# Minibinder design against a Bacillaceae cupin

A phenylalanine just after the first residue of the target marked the site, a stretch of largely hydrophobic strands bordered by loops. The target was a cupin domain-containing protein from Bacillaceae, possibly one domain of it, and the binder had 93 residues. All structures and outcomes here are a model's predictions, plausible but untested by experiment.

Target sequence: MFILNFQPGQVLPSHKHPGAKLFLLVLKGEGSFNINGNEIYVKKDDLITVTGDEELSFTNNGKENVSHYVTLHNTPSPEIAVDI

Starting binder: DEVVTIDFNGESPAEFRAELEKDPRLKAIYDLAAAKLKDEGIDPDDLVFNIVEVPPDFDDSGRIKALVGVLKPKTNAATLYAVSKDGKLARLL

The starting binder paired its first strand with target I3 and N5, and its fourth with target V11. Each step was compared with the baseline, the best design up to that point. Residues belong to the binder unless labelled as the target's.

## V to I at position 3, F to E at position 8

The modelled interface deteriorated sharply. In the first strand, F8 had rested against target L4 and F6, whereas E8 made only a backbone hydrogen bond to target N5. Loop residue I3 traded target F2 for Y69. Putting a charge in place of a ring beside hydrophobic residues was the likelier cause.

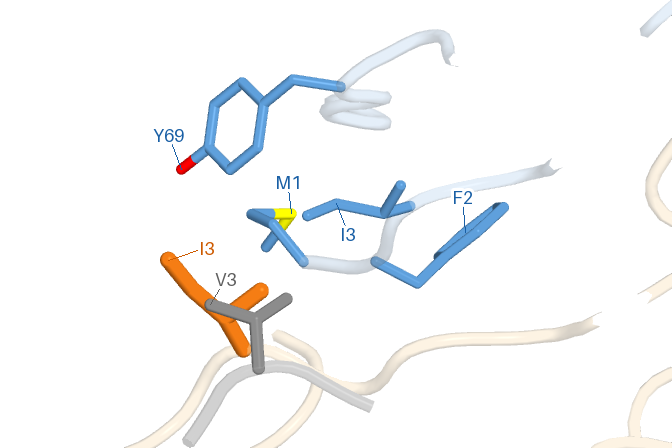
V to I at position 3 near target F2, I3 and Y69, with the old side chain gray, the new one orange and target residues blue. Throughout, dashed lines are the polar contacts of just the one model drawn; some don't hold up in repeat predictions, and the text doesn't count them.

## I to V at position 6, A to H at position 90

This pair was predicted to be harmless but no gain, and the baseline stayed. V6 kept the backbone bonds to target I3 and N5 and the packing on target L4. In the fifth strand, H90 lost alanine's contact with target A81.

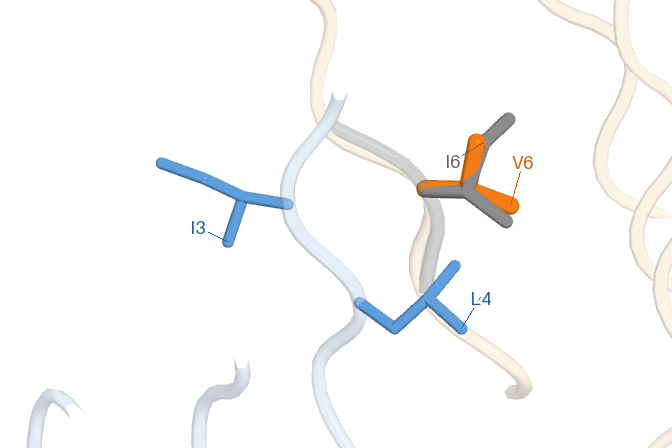
I to V at position 6, beside target I3 and L4.

## G to K at position 10, L to M at position 93

The modelled interface improved, and both edits entered the baseline. The terminal L93 had lain against target F2, L4, L22 and V70; M93 also reached target L12 and H17. Its longer, flexible side chain probably suited this pocket. Loop position 10 had no steady contact before or after, though an indirect contribution remained possible.

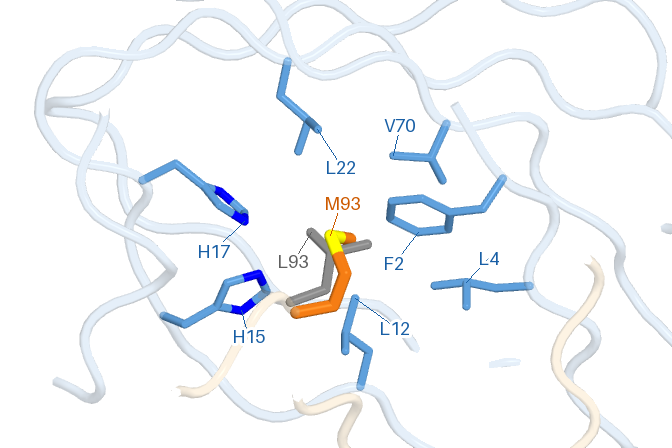
L to M at position 93, among target F2, L4, L12, H17, L22 and V70.

## I to V at position 6, E to R at position 40, L to M at position 89, A to F at position 90

Together these were predicted to be helpful, and all were carried forward. V6 preserved its contacts, while the other positions, which had lacked steady partners, engaged the target's C-terminal loop. R40, in the second helix, leaned on target I84. M89 made backbone bonds with target D83 and I84, and F90 covered target P76, I80 and A81.

The unchanged K36 also gained a salt bridge to target D83, perhaps eased by removing the nearby negative charge. The wider interface plausibly explained the gain, but no single edit could be credited.

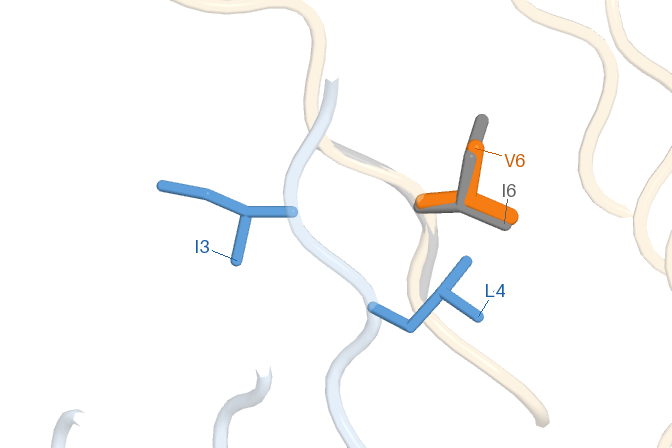
I to V at position 6, next to target I3 and L4.

## V to Y at position 6, N to S at position 76, A to V at position 78, F to V at position 90

The set was predicted to be harmful and was dropped. In the fourth strand, S76 kept the backbone pairing with target V11 but lost asparagine's hold on target G9 and Q10. V90 retained only target A81. Those losses apparently outweighed V78's new contact with target Q10, while Y6 had the same partners as valine.

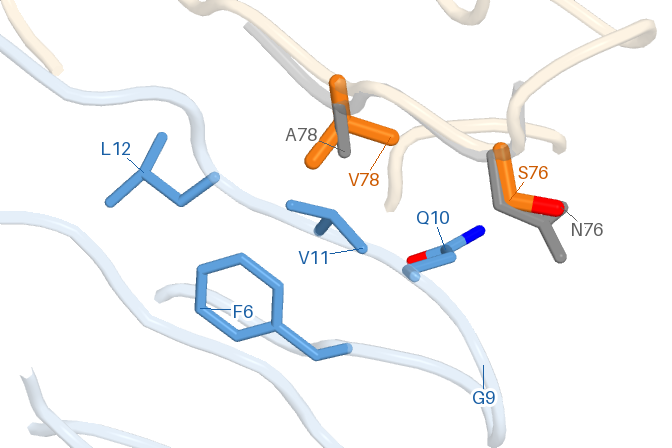
A to V at position 78 and N to S at position 76, near target F6, G9, Q10 and V11.

## R to L at position 63, S to T at position 84

A large deterioration followed in the model. Neither loop position 63 nor strand position 84 had a steady target contact, before or after. Elsewhere, packing on target N5, P13 and I80 was lost, but the contacts did not reveal why.

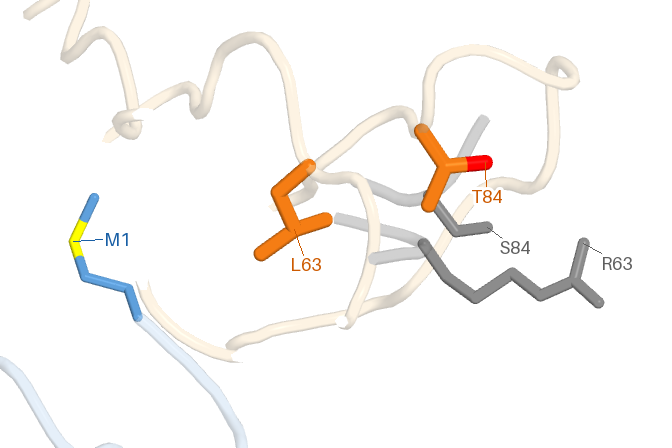
R to L at position 63 and S to T at position 84, with target M1 and the old binder laid onto the new pose.

## R to Y at position 40, D to N at position 60, N to V at position 76, F to A at position 90

These edits were predicted to be very harmful, and the model could not place the binder reliably. V76 lacked the amide that had bonded to target G9, and A90 lacked the ring that had covered the target's loop. Either loss could have mattered, as could replacing R40 beside target I84.

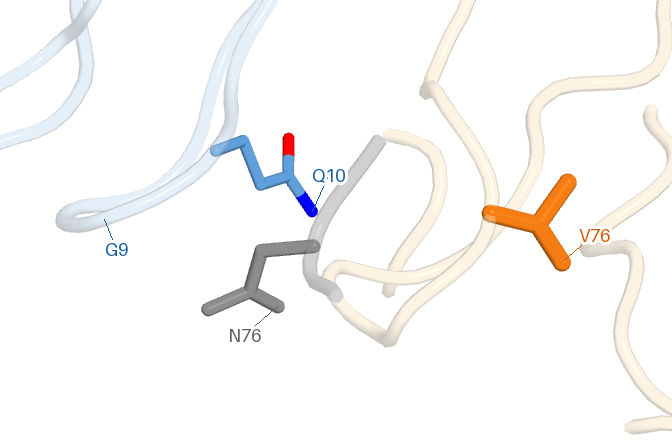
N to V at position 76 near target G9 and Q10, with the variant laid onto the baseline's pose.

## L to K at position 26, R to L at position 63

The modelled interface was about as good as before, so the baseline stood. K26, in the second helix, made no steady contact. L63 reached target P78 and E79, while I64 and F90 lost target P76, seemingly an even trade. Tolerance of L63 here cast suspicion on T84 in the earlier pair.

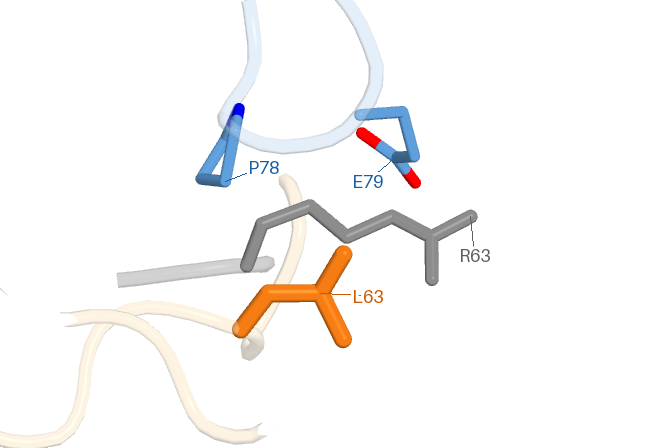
R to L at position 63, beside target P78 and E79.

## R to K at position 40, F to M at position 58, A to R at position 77, M to F at position 93

The modelled interface deteriorated badly. Loop residue F58 had pressed against target F2, which M58 only grazed. K40 still met target I84, R77 lay against target P13, and F93 kept methionine's partners and added target H17. Losing the aromatic pairing may have hurt, as may a rigid ring in the pocket, since L80 lost target L4.

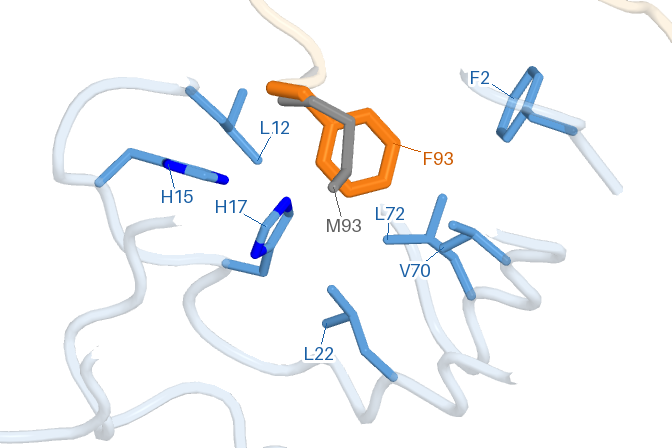
M to F at position 93, among target F2, L12, H17, L22 and V70.

## D to Q at position 60, A to H at position 78

Considerable harm was predicted. Q60 gave up only a faint contact with target T75. H78 kept alanine's contacts with target F6 and V11, but F8 lost target L4, F6 and Q10. The bulkier histidine may have crowded that ring out.

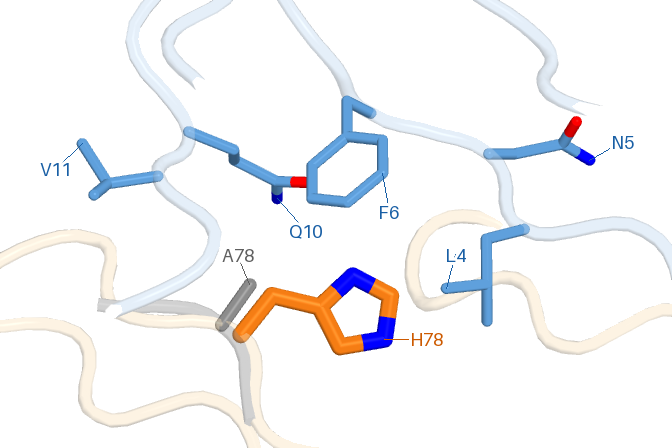
A to H at position 78, near target L4, F6, Q10 and V11.

## D to L at position 7, D to L at position 59

The pair was predicted to be highly harmful, leaving the binder's placement uncertain. D7 had hydrogen-bonded to target N5, which a leucine side chain cannot do, and loop residue D59 had touched target P76. Their separate effects were unresolved.

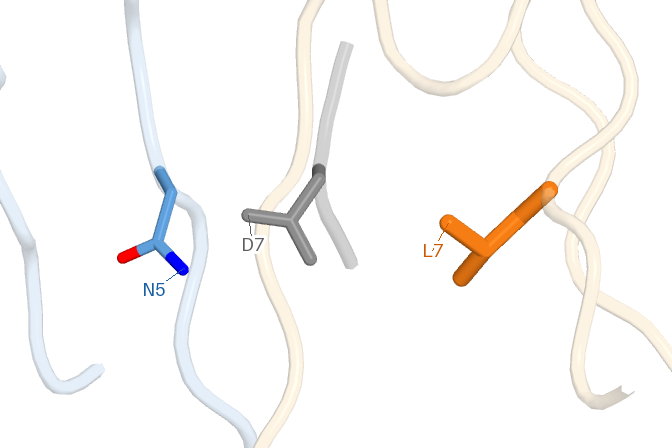
D to L at position 7 beside target N5, with the variant laid onto the baseline's pose.

## F to Y at position 8, F to Y at position 58, A to E at position 78, F to M at position 90

The modelled interface deteriorated severely, and no dependable arrangement emerged. The edits added hydroxyls to rings that had met target F2, L4 and F6, put a charge beside target F6, and removed the ring at position 90. Burying polar groups on this greasy surface was probably costly.

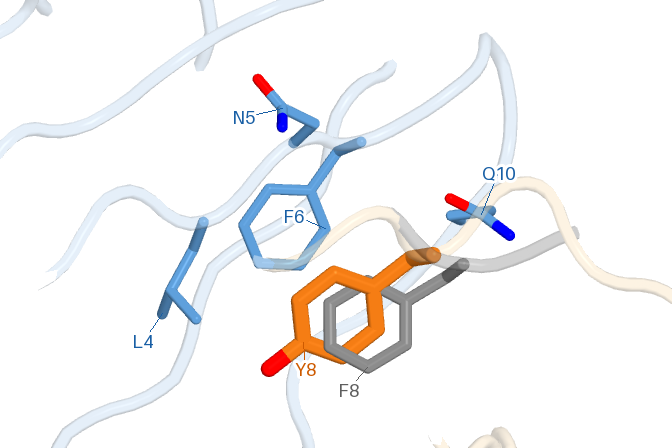
F to Y at position 8, near target L4, N5, F6 and Q10.

## V to Q at position 6, F to A at position 58, L to E at position 67, L to M at position 80

This combination was predicted to be very harmful, with no trustworthy docking. F58, third-strand L67 and fourth-strand L80 had all surrounded target F2, and V6 had met target L4. Shrinking or adding polarity to that hydrophobic cluster likely disrupted it.

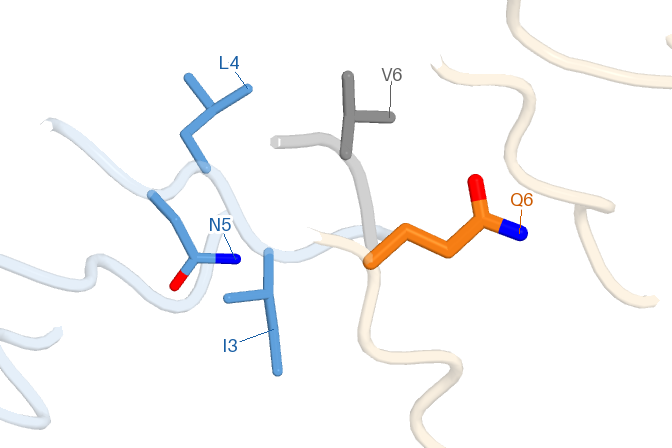
V to Q at position 6, beside target I3, L4 and N5.

## A to F at position 77, L to A at position 80

The modelled interface deteriorated greatly, and the binder's position became unclear. Alanine was presumably too short to replace L80 against target F2 and L4. F77 also added bulk where alanine had just brushed target V11 and P13.

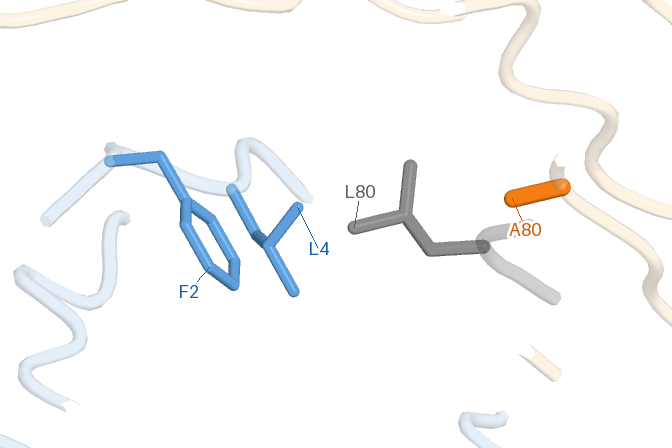
L to A at position 80 near target F2 and L4, with the variant laid onto the baseline's pose.

## L to P at position 80, R to K at position 91

Severe harm was predicted, without a credible bound structure. Proline lacks the backbone NH used in strand pairing and may have distorted the sheet facing target F2 and L4. R91 had hydrogen-bonded to target H15 and the backbone of target P13 and S14, a network lysine might not reproduce.

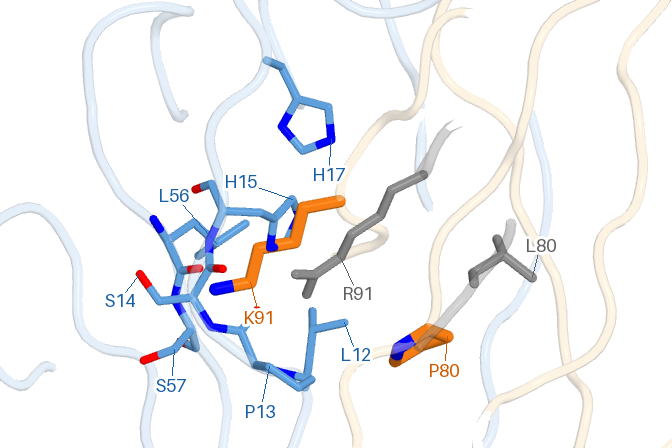
R to K at position 91 and L to P at position 80 near target P13, S14 and H15, with the variant laid onto the baseline's pose.

## L to S at position 67, Y to N at position 81

These edits were predicted to be strongly harmful, and the model settled on no reliable complex. L67 had contacted target F2, and Y81 target I84. Small polar replacements probably weakened that packing or the binder's own sheet.

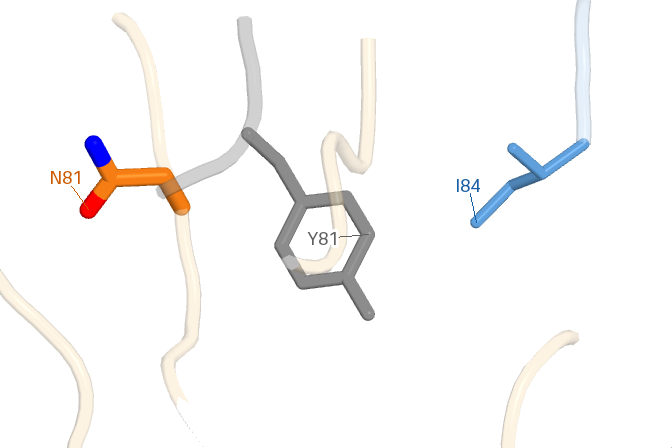
Y to N at position 81 beside target I84, with the variant laid onto the baseline's pose.

## D to E at position 7, R to L at position 40, F to V at position 58, G to S at position 87

The modelled interface deteriorated heavily, leaving the binding geometry in doubt. The edits altered partners of target N5, I84 and F2, plus a glycine with no steady contact. Every set replacing F58 had fared badly, suggesting its ring mattered, though it was never changed alone.

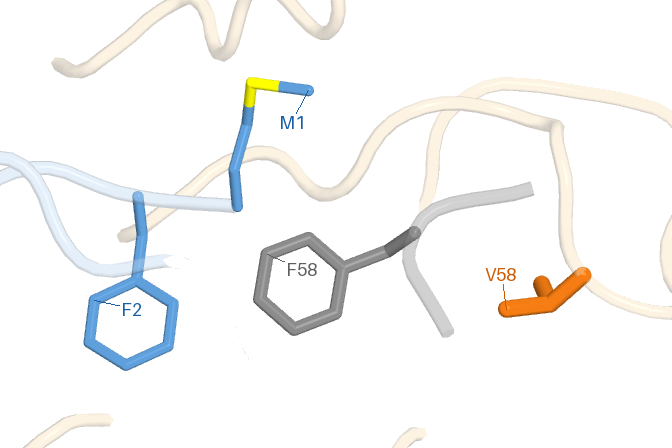
F to V at position 58 near target M1 and F2, with the variant laid onto the baseline's pose.

## R to Q at position 91, M to V at position 93

The pair was predicted to be very harmful. Q91 lost arginine's hydrogen bonds and scarcely reached target H15. V93 touched target H17 but lost target L4, L22 and V70. Both side chains appeared too short for their sites.

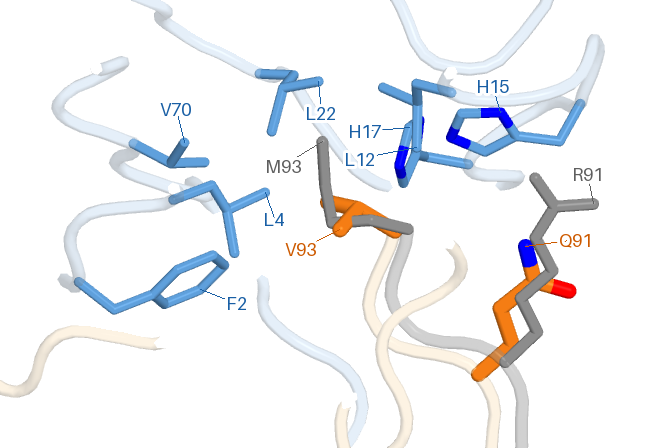
M to V at position 93 and R to Q at position 91, near target L4, H15, H17, L22 and V70.

## The best design

The baseline set in the fourth step was best overall, with a confidently modelled interface predicted to be far better than the starting one. It carried V6, K10, R40, M89, F90 and M93.

Final binder: DEVVTVDFNKESPAEFRAELEKDPRLKAIYDLAAAKLKDRGIDPDDLVFNIVEVPPDFDDSGRIKALVGVLKPKTNAATLYAVSKDGKMFRLM

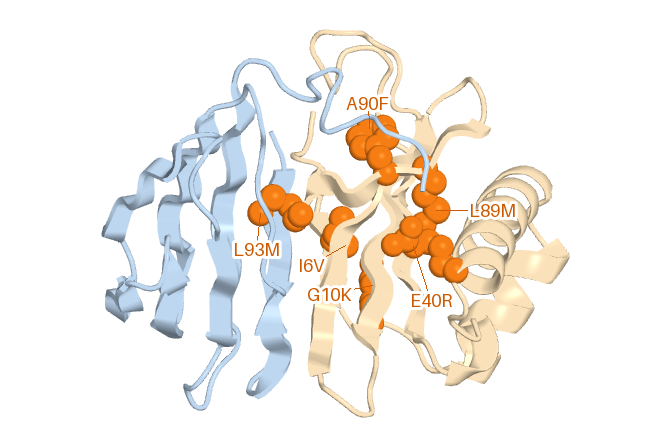
The final complex, with the target pale blue, the binder pale orange and side chains that differ from the start as orange spheres.

## What the target wants

The predictions favored a hydrophobic centre around target F2, L4 and F6: phenylalanine at positions 8 and 58, leucine at 67 and 80, and a long, flexible methionine at 93. Backbone pairing ran through positions 4, 6, 76 and 78, with valine or isoleucine at 6 and a small alanine at 78.

At the edges, they favored D7, N76 and R91 for hydrogen bonds to target N5, G9 and the P13 to H15 loop. K36, R40, Y81, M89 and F90 together held the target's C-terminal loop.

They disfavored polar groups or shortened side chains in the centre, histidine or glutamate at 78, proline at 80, and replacing R91. Because every step combined edits, each single-position preference remains an inference.